Redesigning a nanobody against a DUF3568 domain-containing protein

The target is a DUF3568 domain-containing protein from Idiomarinaceae.

Target sequence: MFKRVLPVVAGAIMLSACSGGTPACSDSETVDLVLEISNDELVAQFGTEFASLIDMSLDAIRTQGHDEKLDTYQCAADLIMSGPGGESNVPVEYTVESTDDADEFYVTVYGL

Starting nanobody, numbered sequentially along the chain: QVQLQESGGGLVQPGGSLRLSCAASGFTLSDYNLYWVRQAPEKGLEWVSTIFADDGNAYYKDSVKGRFTVSRDNAKNTLYLQMNSLKPEDAAQYYCAKSESNEIVPLWQNISRGQGTQVTVSS

In silico complex, binder last:
Amino acid sequence: MFKRVLPVVAGAIMLSACSGGTPACSDSETVDLVLEISNDELVAQFGTEFASLIDMSLDAIRTQGHDEKLDTYQCAADLIMSGPGGESNVPVEYTVESTDDADEFYVTVYGL
Amino acid sequence: QVQLQESGGGLVQPGGSLRLSCAASGFTLSDYNLYWVRQAPEKGLEWVSTIFADDGNAYYKDSVKGRFTVSRDNAKNTLYLQMNSLKPEDAAQYYCAKSESNEIVPLWQNISRGQGTQVTVSS
């Protein structure tokens, strides 16, 4: 299978609509950030013209862990990149964690 | 068995030109998305260009666009990279690569490539 050699990319901050804690692995807020981070990496590696051909989605999202003391999630998914020349499936892992004041959360994506 | 063999590298002055060749055996080039990638000393692999199997359209890293041209000769089963207006930052080991599954984005751990050919640009 793939061996990860890509750098860690940290994502943007989103507030949880449910205020019940850190967004879970499959919450729309989490997924949107994972895709945004992934697109930014694609642009960095391949430039804007090539990246603009690619549609991204996450499939097979799995929660690998939830540290209830720290309120953090460890997640895995398949990043699907598709376009006119074909499709790529990249296994990714990501974490979701909240700031101490619970106003913001951070997503970090691995495997890009 | 699948093999890719790069050639045509060498030493060139800034502003010079080189044409790299990638001879393929064991598969038909036009059935696969094909890539040129490069690796400078102490750096990771860097994508340079892609040519798609289905329509033959090619795309380039921004820094080489307008200077590099990918083409393929299906009769010779050979991929080419014409490099013009070469700069010191273009110096690298150049590889041609084939996706295993016609991925649109090359997955560096899951591509077939040759031994590469060295391009040196000295001022």

Every structure here is modelled, and every effect on binding is predicted from those models rather than measured.

Q: What is the predicted net effect on binding when the starting binder takes phenylalanine in place of Tyr59, tyrosine in place of Ile104 and valine in place of Pro106?

A: A net loss, so the starting design remains the running best. Tyr59 in CDR2 originally rests on the target's helical Glu49, Phe50 and Leu53. In CDR3, Ile104 nestles against the glycine-rich target stretch around Gly85, and Pro106 meets target Phe46. The variant cannot be placed reliably, so the cause is unclear.

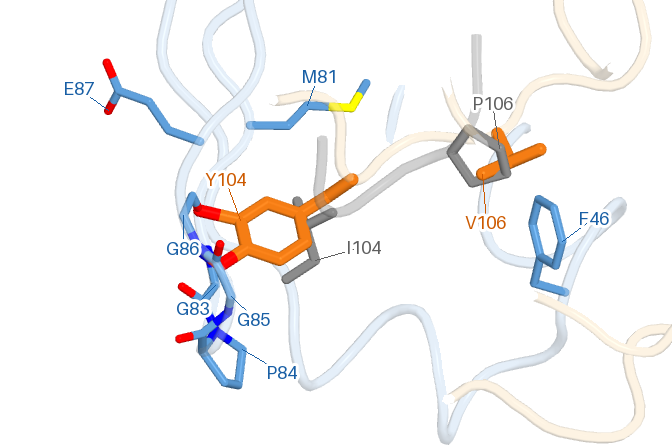
Tyrosine in place of Ile104 and valine in place of Pro106 near target Phe46 and Gly85, with old side chains gray, new ones orange and target residues blue. These views use one predicted model apiece and draw its polar contacts as dashes; the text counts only contacts that most of the models share.

Q: Would histidine in place of Phe52, tyrosine in place of Val105 and isoleucine in place of Asn110 make the binder better?

A: Probably not; it looks worse in the prediction, and no dependable complex emerges. In the running best, Phe52 touches target Phe50, Leu53 and Gly85, Asn110 has no lasting partner, and Val105 sits among target Leu42, Phe46 and Met81. Tyrosine may be too large for that hydrophobic patch, though this step does not isolate it.

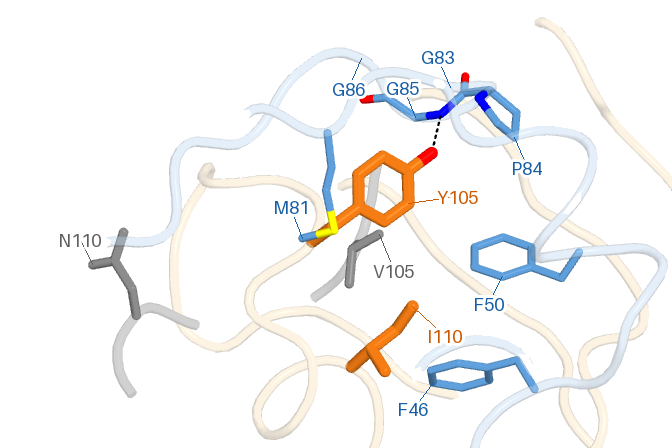
Tyrosine in place of Val105 and isoleucine in place of Asn110, with target Phe46, Phe50 and Met81.

Q: Would a variant with serine in place of Asn33, serine in place of Ile104 and aspartate in place of Asn110 bind better or worse than the running best?

A: Neither; predicted binding is about the same, and the variant is set aside. Position 33 in CDR1 loses its hydrogen bond to the target's Gly85 backbone, and position 110 stays disengaged. Ser104 trades broad packing for hydrogen bonds to the backbone of target Gly83, Gly85 and Gly86. Glycines leave their backbone accessible, which may let a small polar residue compensate.

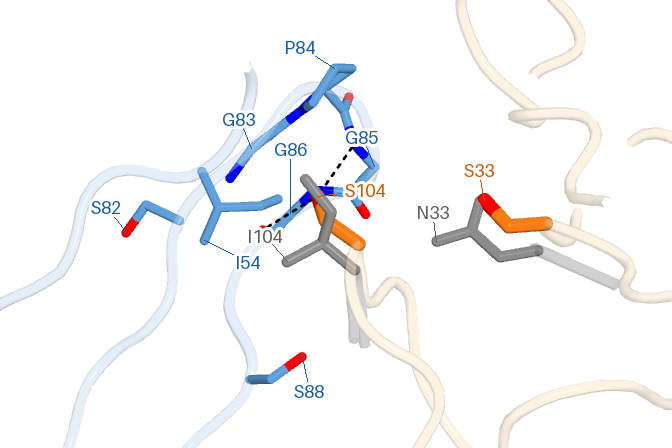
Serine in place of both Ile104 and Asn33, near target Gly83, Gly85 and Gly86.

Q: Do threonine in place of Asp54 and asparagine in place of Glu103 make this a better binder?

A: No, it is predicted to be no different, and the running best stands. Asp54 in CDR2 only grazes the target loop at Pro84 and Gly85, whereas threonine hydrogen-bonds to the Pro84 backbone. Asn103 has a looser hold on target Ser88 than glutamate does. These changes may cancel, or each may matter little.

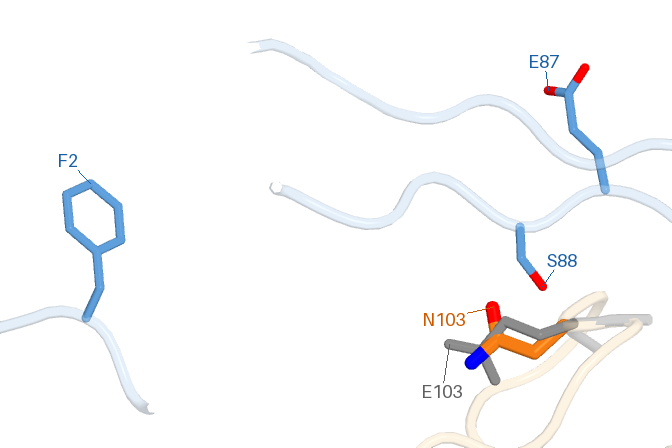
Asparagine in place of Glu103, beside target Glu87 and Ser88.

Q: Is a variant with tryptophan in place of Phe52, phenylalanine in place of Tyr59 and phenylalanine in place of Leu107 a poorer binder than the running best?

A: No, it is computed to be equivalent, and is not kept. The binder shifts, bringing Trp52 and Phe59 onto target Pro84, while position 107 leaves target Val90 for Glu41, Leu42, Gln45 and Met81. The salt bridge to target Glu49 passes from binder Lys65 to Lys61. The new contacts seem merely to replace the old.

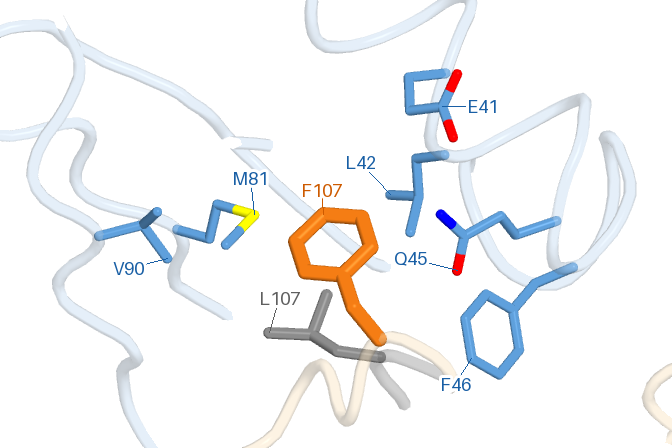
Phenylalanine in place of Leu107 near target Leu42, Gln45 and Met81, with the old binder laid onto the new pose.

Q: What is the net effect of giving the running best serine in place of Asp54, aspartate in place of Ser99 and asparagine in place of Leu107?

A: No net effect on predicted binding, so nothing carries forward. Ser54 skims target Pro84 and Gly85 just as aspartate does, and position 99 has no stable contact either way. Asn107 gives up leucine's contact with target Val90, which suggests that this contact is dispensable.

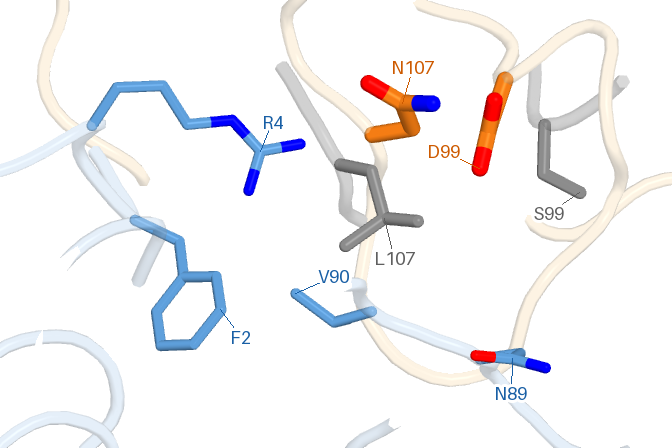
Asparagine in place of Leu107 and aspartate in place of Ser99, with target Arg4 and Val90.

Q: Would tyrosine in place of Asp54, asparagine in place of Glu103 and glutamate in place of Gln109 make the binder better?

A: Probably, yes; predicted binding improves, and this becomes the running best. Tyr54 lies against target Pro84 and Gly85, which aspartate hardly reaches, while Asn103 and Glu109 loosen contacts with target Ser88 and Lys3, respectively. Aromatic rings pack well against proline, so tyrosine is a plausible contributor, although it is not tested alone.

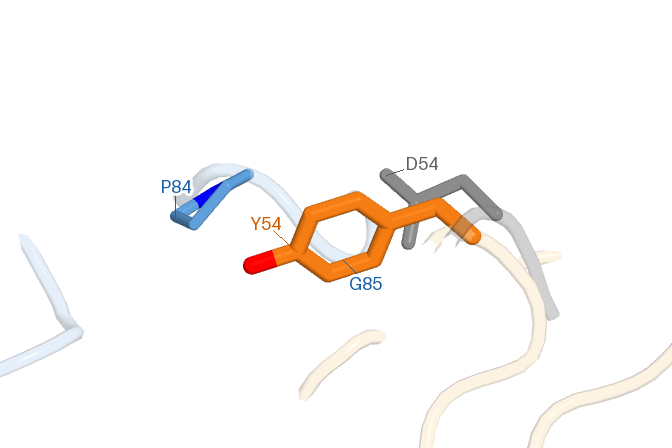
Tyrosine in place of Asp54, beside target Pro84 and Gly85.

Q: Would a variant with glutamine in place of Thr50, valine in place of Ile104 and leucine in place of Val105 bind better or worse than the running best?

A: About the same, by prediction, so it is not adopted. Binder position 50 still meets target Phe50. Val104 and Leu105 preserve the backbone hydrogen bonds to target Ser88 and much of the packing, while binder Phe52 loses some contacts. Modest aliphatic exchanges appear tolerable in this part of CDR3.

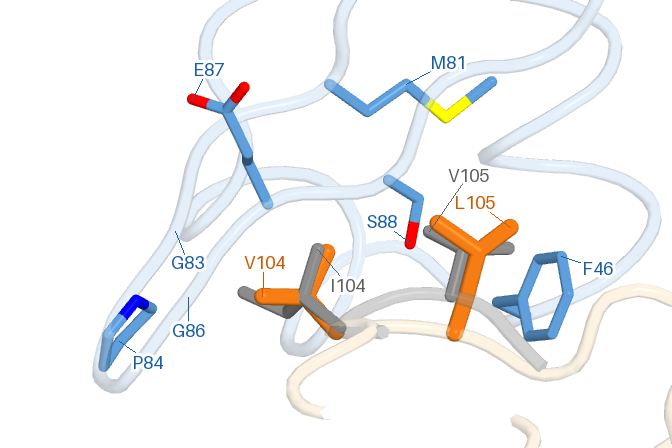
Valine in place of Ile104 and leucine in place of Val105, with target Phe46, Met81 and Ser88.

Q: Do methionine in place of Tyr59, histidine in place of Leu107 and methionine in place of Trp108 make this a better binder?

A: No, its expected binding is no different, and the running best stays. Met59 covers target Glu49, Phe50 and Leu53 as tyrosine does, so a ring may be unnecessary there. As the binder repositions, residue 107 leaves target Val90, and residue 108 swaps target Phe2 for the equally nonpolar Phe46.

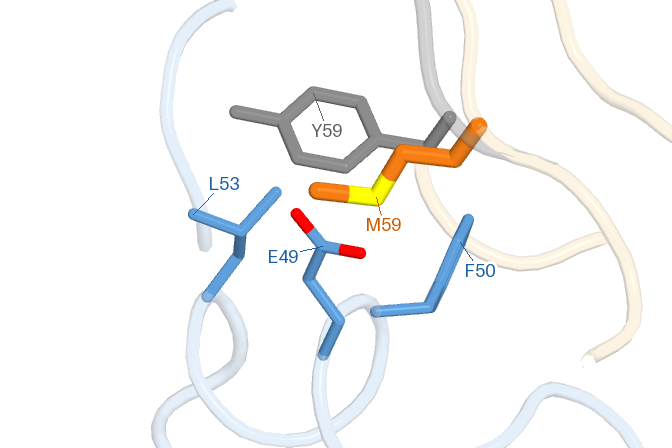
Methionine in place of Tyr59, against target Glu49, Phe50 and Leu53.

Q: Is a variant with proline in place of Asn33 and tyrosine in place of Ile104 a poorer binder than the running best?

A: Yes, it is predicted to be poorer, and is dropped. Proline cannot donate asparagine's hydrogen bond to target Gly85. Tyr104 keeps most of isoleucine's contacts, but the binder moves, and its Thr50 and Tyr54 come off target Phe50 and Pro84, respectively. Both steps with Tyr104 fare worse, hinting at excess bulk, though other mutations accompany it each time.

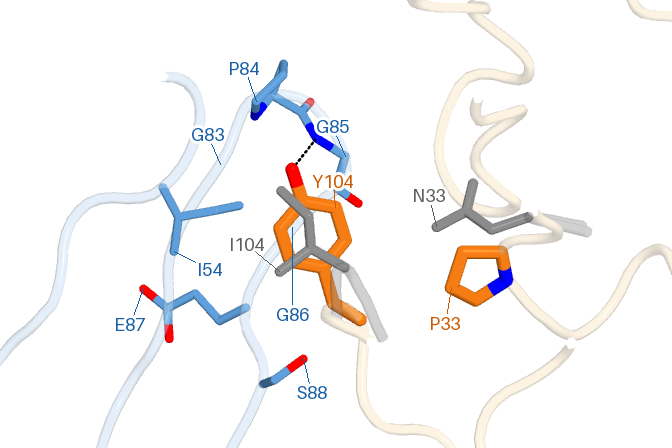
Tyrosine in place of Ile104 and proline in place of Asn33, near target Gly83 through Ser88.

Q: What is the net effect of giving the running best phenylalanine in place of Tyr59 and leucine in place of Glu109?

A: A net loss in computed binding, so neither is kept. Phe59 lacks the hydroxyl but retains tyrosine's partners, and Leu109 gains contact with target Ser88 and Val90. The binder settles differently, with its Trp108 reaching target Glu41 and Leu42 and its Ile104 leaving target Gly85. These contacts do not readily explain the loss.

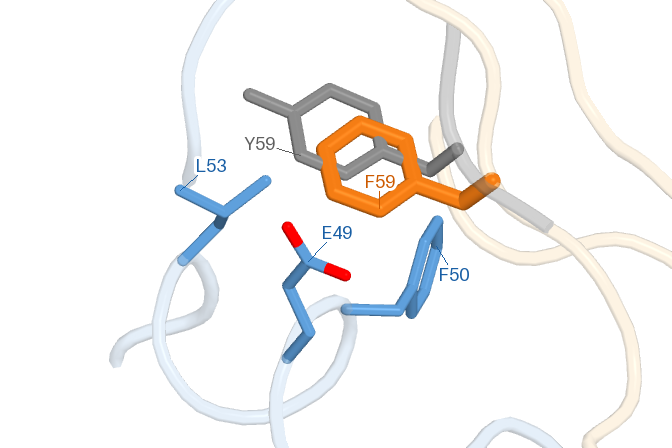
Phenylalanine in place of Tyr59, against target Glu49, Phe50 and Leu53.

Q: Would threonine in place of Asn33, arginine in place of Tyr59 and phenylalanine in place of Leu107 make the binder better?

A: Probably not; the modelled variant looks worse and is discarded. In a shifted complex, Thr33 loses the bond to target Gly85, and Arg59 only brushes target Leu53, forming no salt bridge with Glu49. Phe107 finds much the same patch as in an earlier, neutral step. Losing the nonpolar cover that position 59 gives the target helix is one plausible cost.

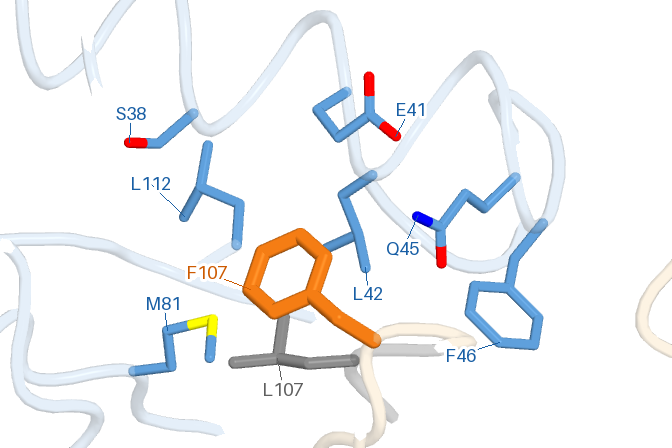
Phenylalanine in place of Leu107 near target Glu41, Leu42 and Leu112, with the old binder laid onto the new pose.

Q: Would a variant with leucine in place of Phe52 bind better or worse than the running best?

A: Better, according to the prediction, and this lone mutation carries forward. Phenylalanine presses on target Phe50, Leu53 and Gly85, whereas leucine only just reaches the first two. Binder Asn33 also loses its hydrogen bond. Thinner contacts do not explain a gain, though the smaller side chain might relieve crowding.

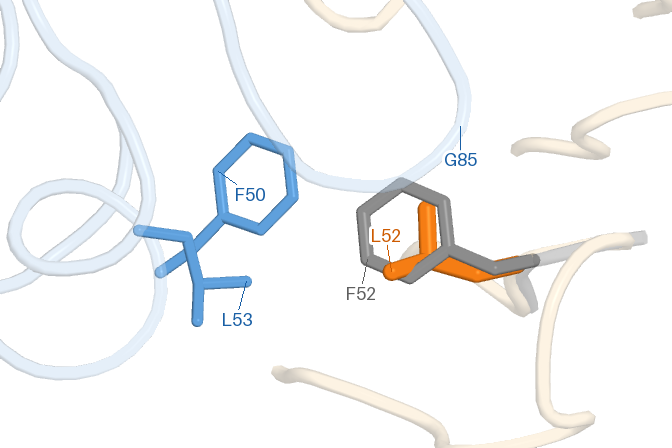
Leucine in place of Phe52, with target Phe50, Leu53 and Gly85.

Q: Do arginine in place of Ile104 and asparagine in place of Val105 make this a better binder?

A: No, a far worse one is predicted, and the running best holds. Both original residues touch target Ile54, and Val105 also meets target Phe2, Leu42, Phe46 and Met81. The variant's placement is too uncertain to interpret, but burying charged or polar groups against so greasy a surface is likely to be costly.

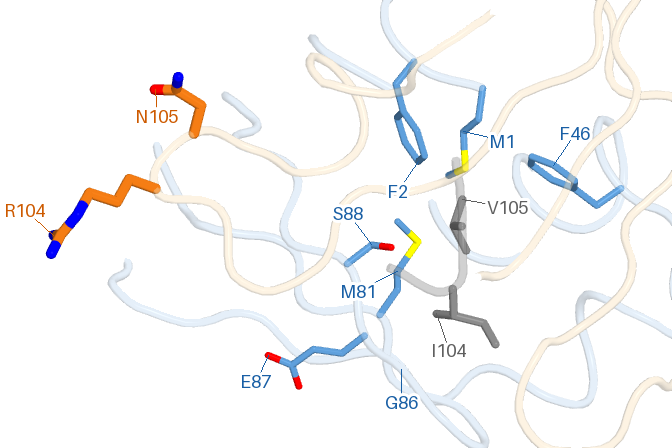
Asparagine in place of Val105 and arginine in place of Ile104 near target Phe46, Met81 and Ser88, with the variant laid onto the earlier design's pose.

Q: Is a variant with isoleucine in place of Tyr54 and proline in place of Trp108 a poorer binder than the running best?

A: No, it is predicted to be better, and both mutations are kept. The binder's new Ile54 still rests on target Pro84, and Pro108 on target Phe2. Binder Asn103 gains a hydrogen bond to target Ser88, and Ile104 gains contact with target Gly83 and Pro84. Proline may stiffen CDR3 in a helpful shape, but its share cannot be separated from isoleucine's.

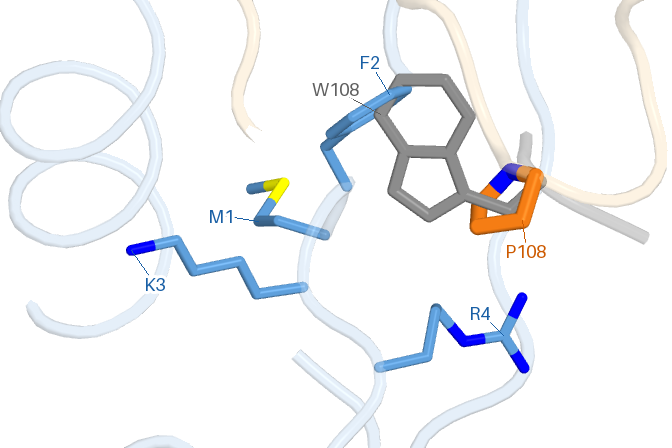
Proline in place of Trp108, beside target Met1, Phe2 and Lys3.

Q: What is the net effect of giving the running best histidine in place of Asn102 and phenylalanine in place of Ile111?

A: A large loss in predicted binding, so both are dropped. His102 keeps the backbone-to-backbone hydrogen bond with target Glu87 but loses asparagine's fit against Gly86. The binder's links from Asn103 to target Ser88 and from Ile104 to target Pro84 also vanish. Position 111 has no persistent target contact in either form, so either mutation might act by distorting CDR3.

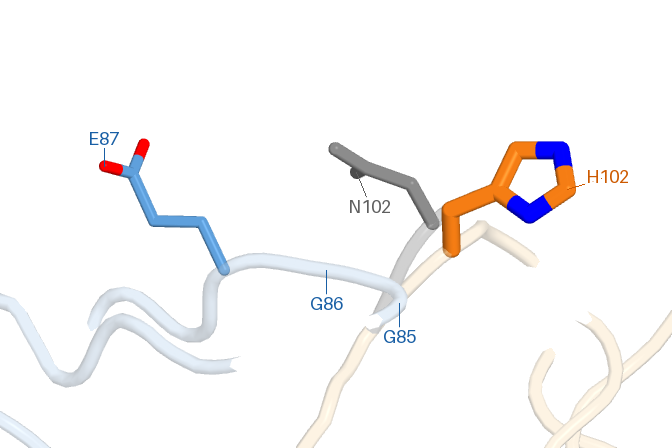
Histidine in place of Asn102, beside target Gly85, Gly86 and Glu87.

Q: Would histidine in place of Glu100 and serine in place of Leu107 make the binder better?

A: Probably, yes; computed binding improves, and both join the running best. Position 100 holds no steady contact before or after. Ser107 lets go of target Val90 but stays on Met1, and binder Pro106 gains a main-chain hydrogen bond with that methionine. A smaller residue may let the backbones approach, though an indirect effect of His100 remains possible.

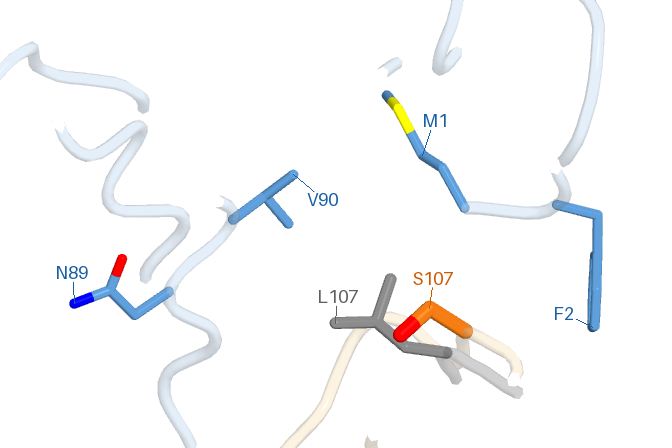
Serine in place of Leu107, with target Met1, Phe2 and Val90.

That step yields the best design overall, predicted to bind far better than the start: QVQLQESGGGLVQPGGSLRLSCAASGFTLSDYNLYWVRQAPEKGLEWVSTILAIDGNAYYKDSVKGRFTVSRDNAKNTLYLQMNSLKPEDAAQYYCAKSHSNNIVPSPENISRGQGTQVTVSS

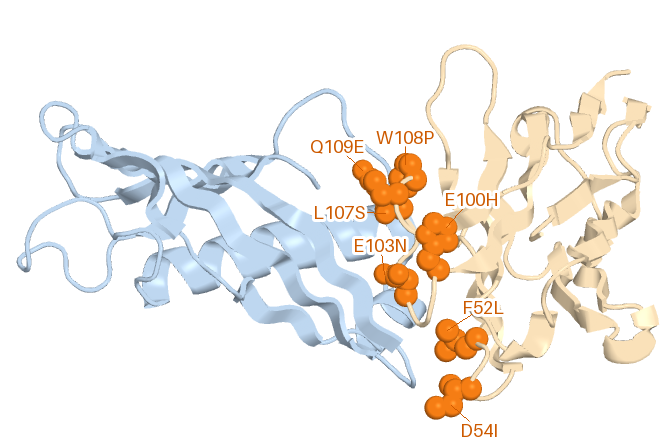
The final complex, with the target pale blue, the binder pale orange and side chains that differ from the start as orange spheres.

Against this target, the predictions favor an interface centered on binder positions 104 and 105, whose backbones bond to target Ser88 while their side chains cover the patch around target Leu42, Phe46, Ile54 and Met81. Moderate aliphatic residues suit both, and serine appears tolerable at 104. Nearby, binder Asn102 and Asn103 supply hydrogen bonds along the target strand at Glu87 and Ser88, while the compact Pro106, Ser107 and Pro108 fit against target Met1 and Phe2.

Outside CDR3, the favored binder has a nonpolar surface at 54 for target Pro84, leucine rather than phenylalanine at 52, and tyrosine, or perhaps methionine, at 59 over target Phe50 and Leu53. Its framework adds Trp47 against target Phe2 and Phe46, and a salt bridge from Lys65 to target Glu49.

The predictions disfavor variants with tyrosine or arginine at binder position 104, tyrosine or asparagine at 105, arginine at 59, or His102 together with Phe111. Each warning comes from combined mutations, so none pins the loss on a single residue.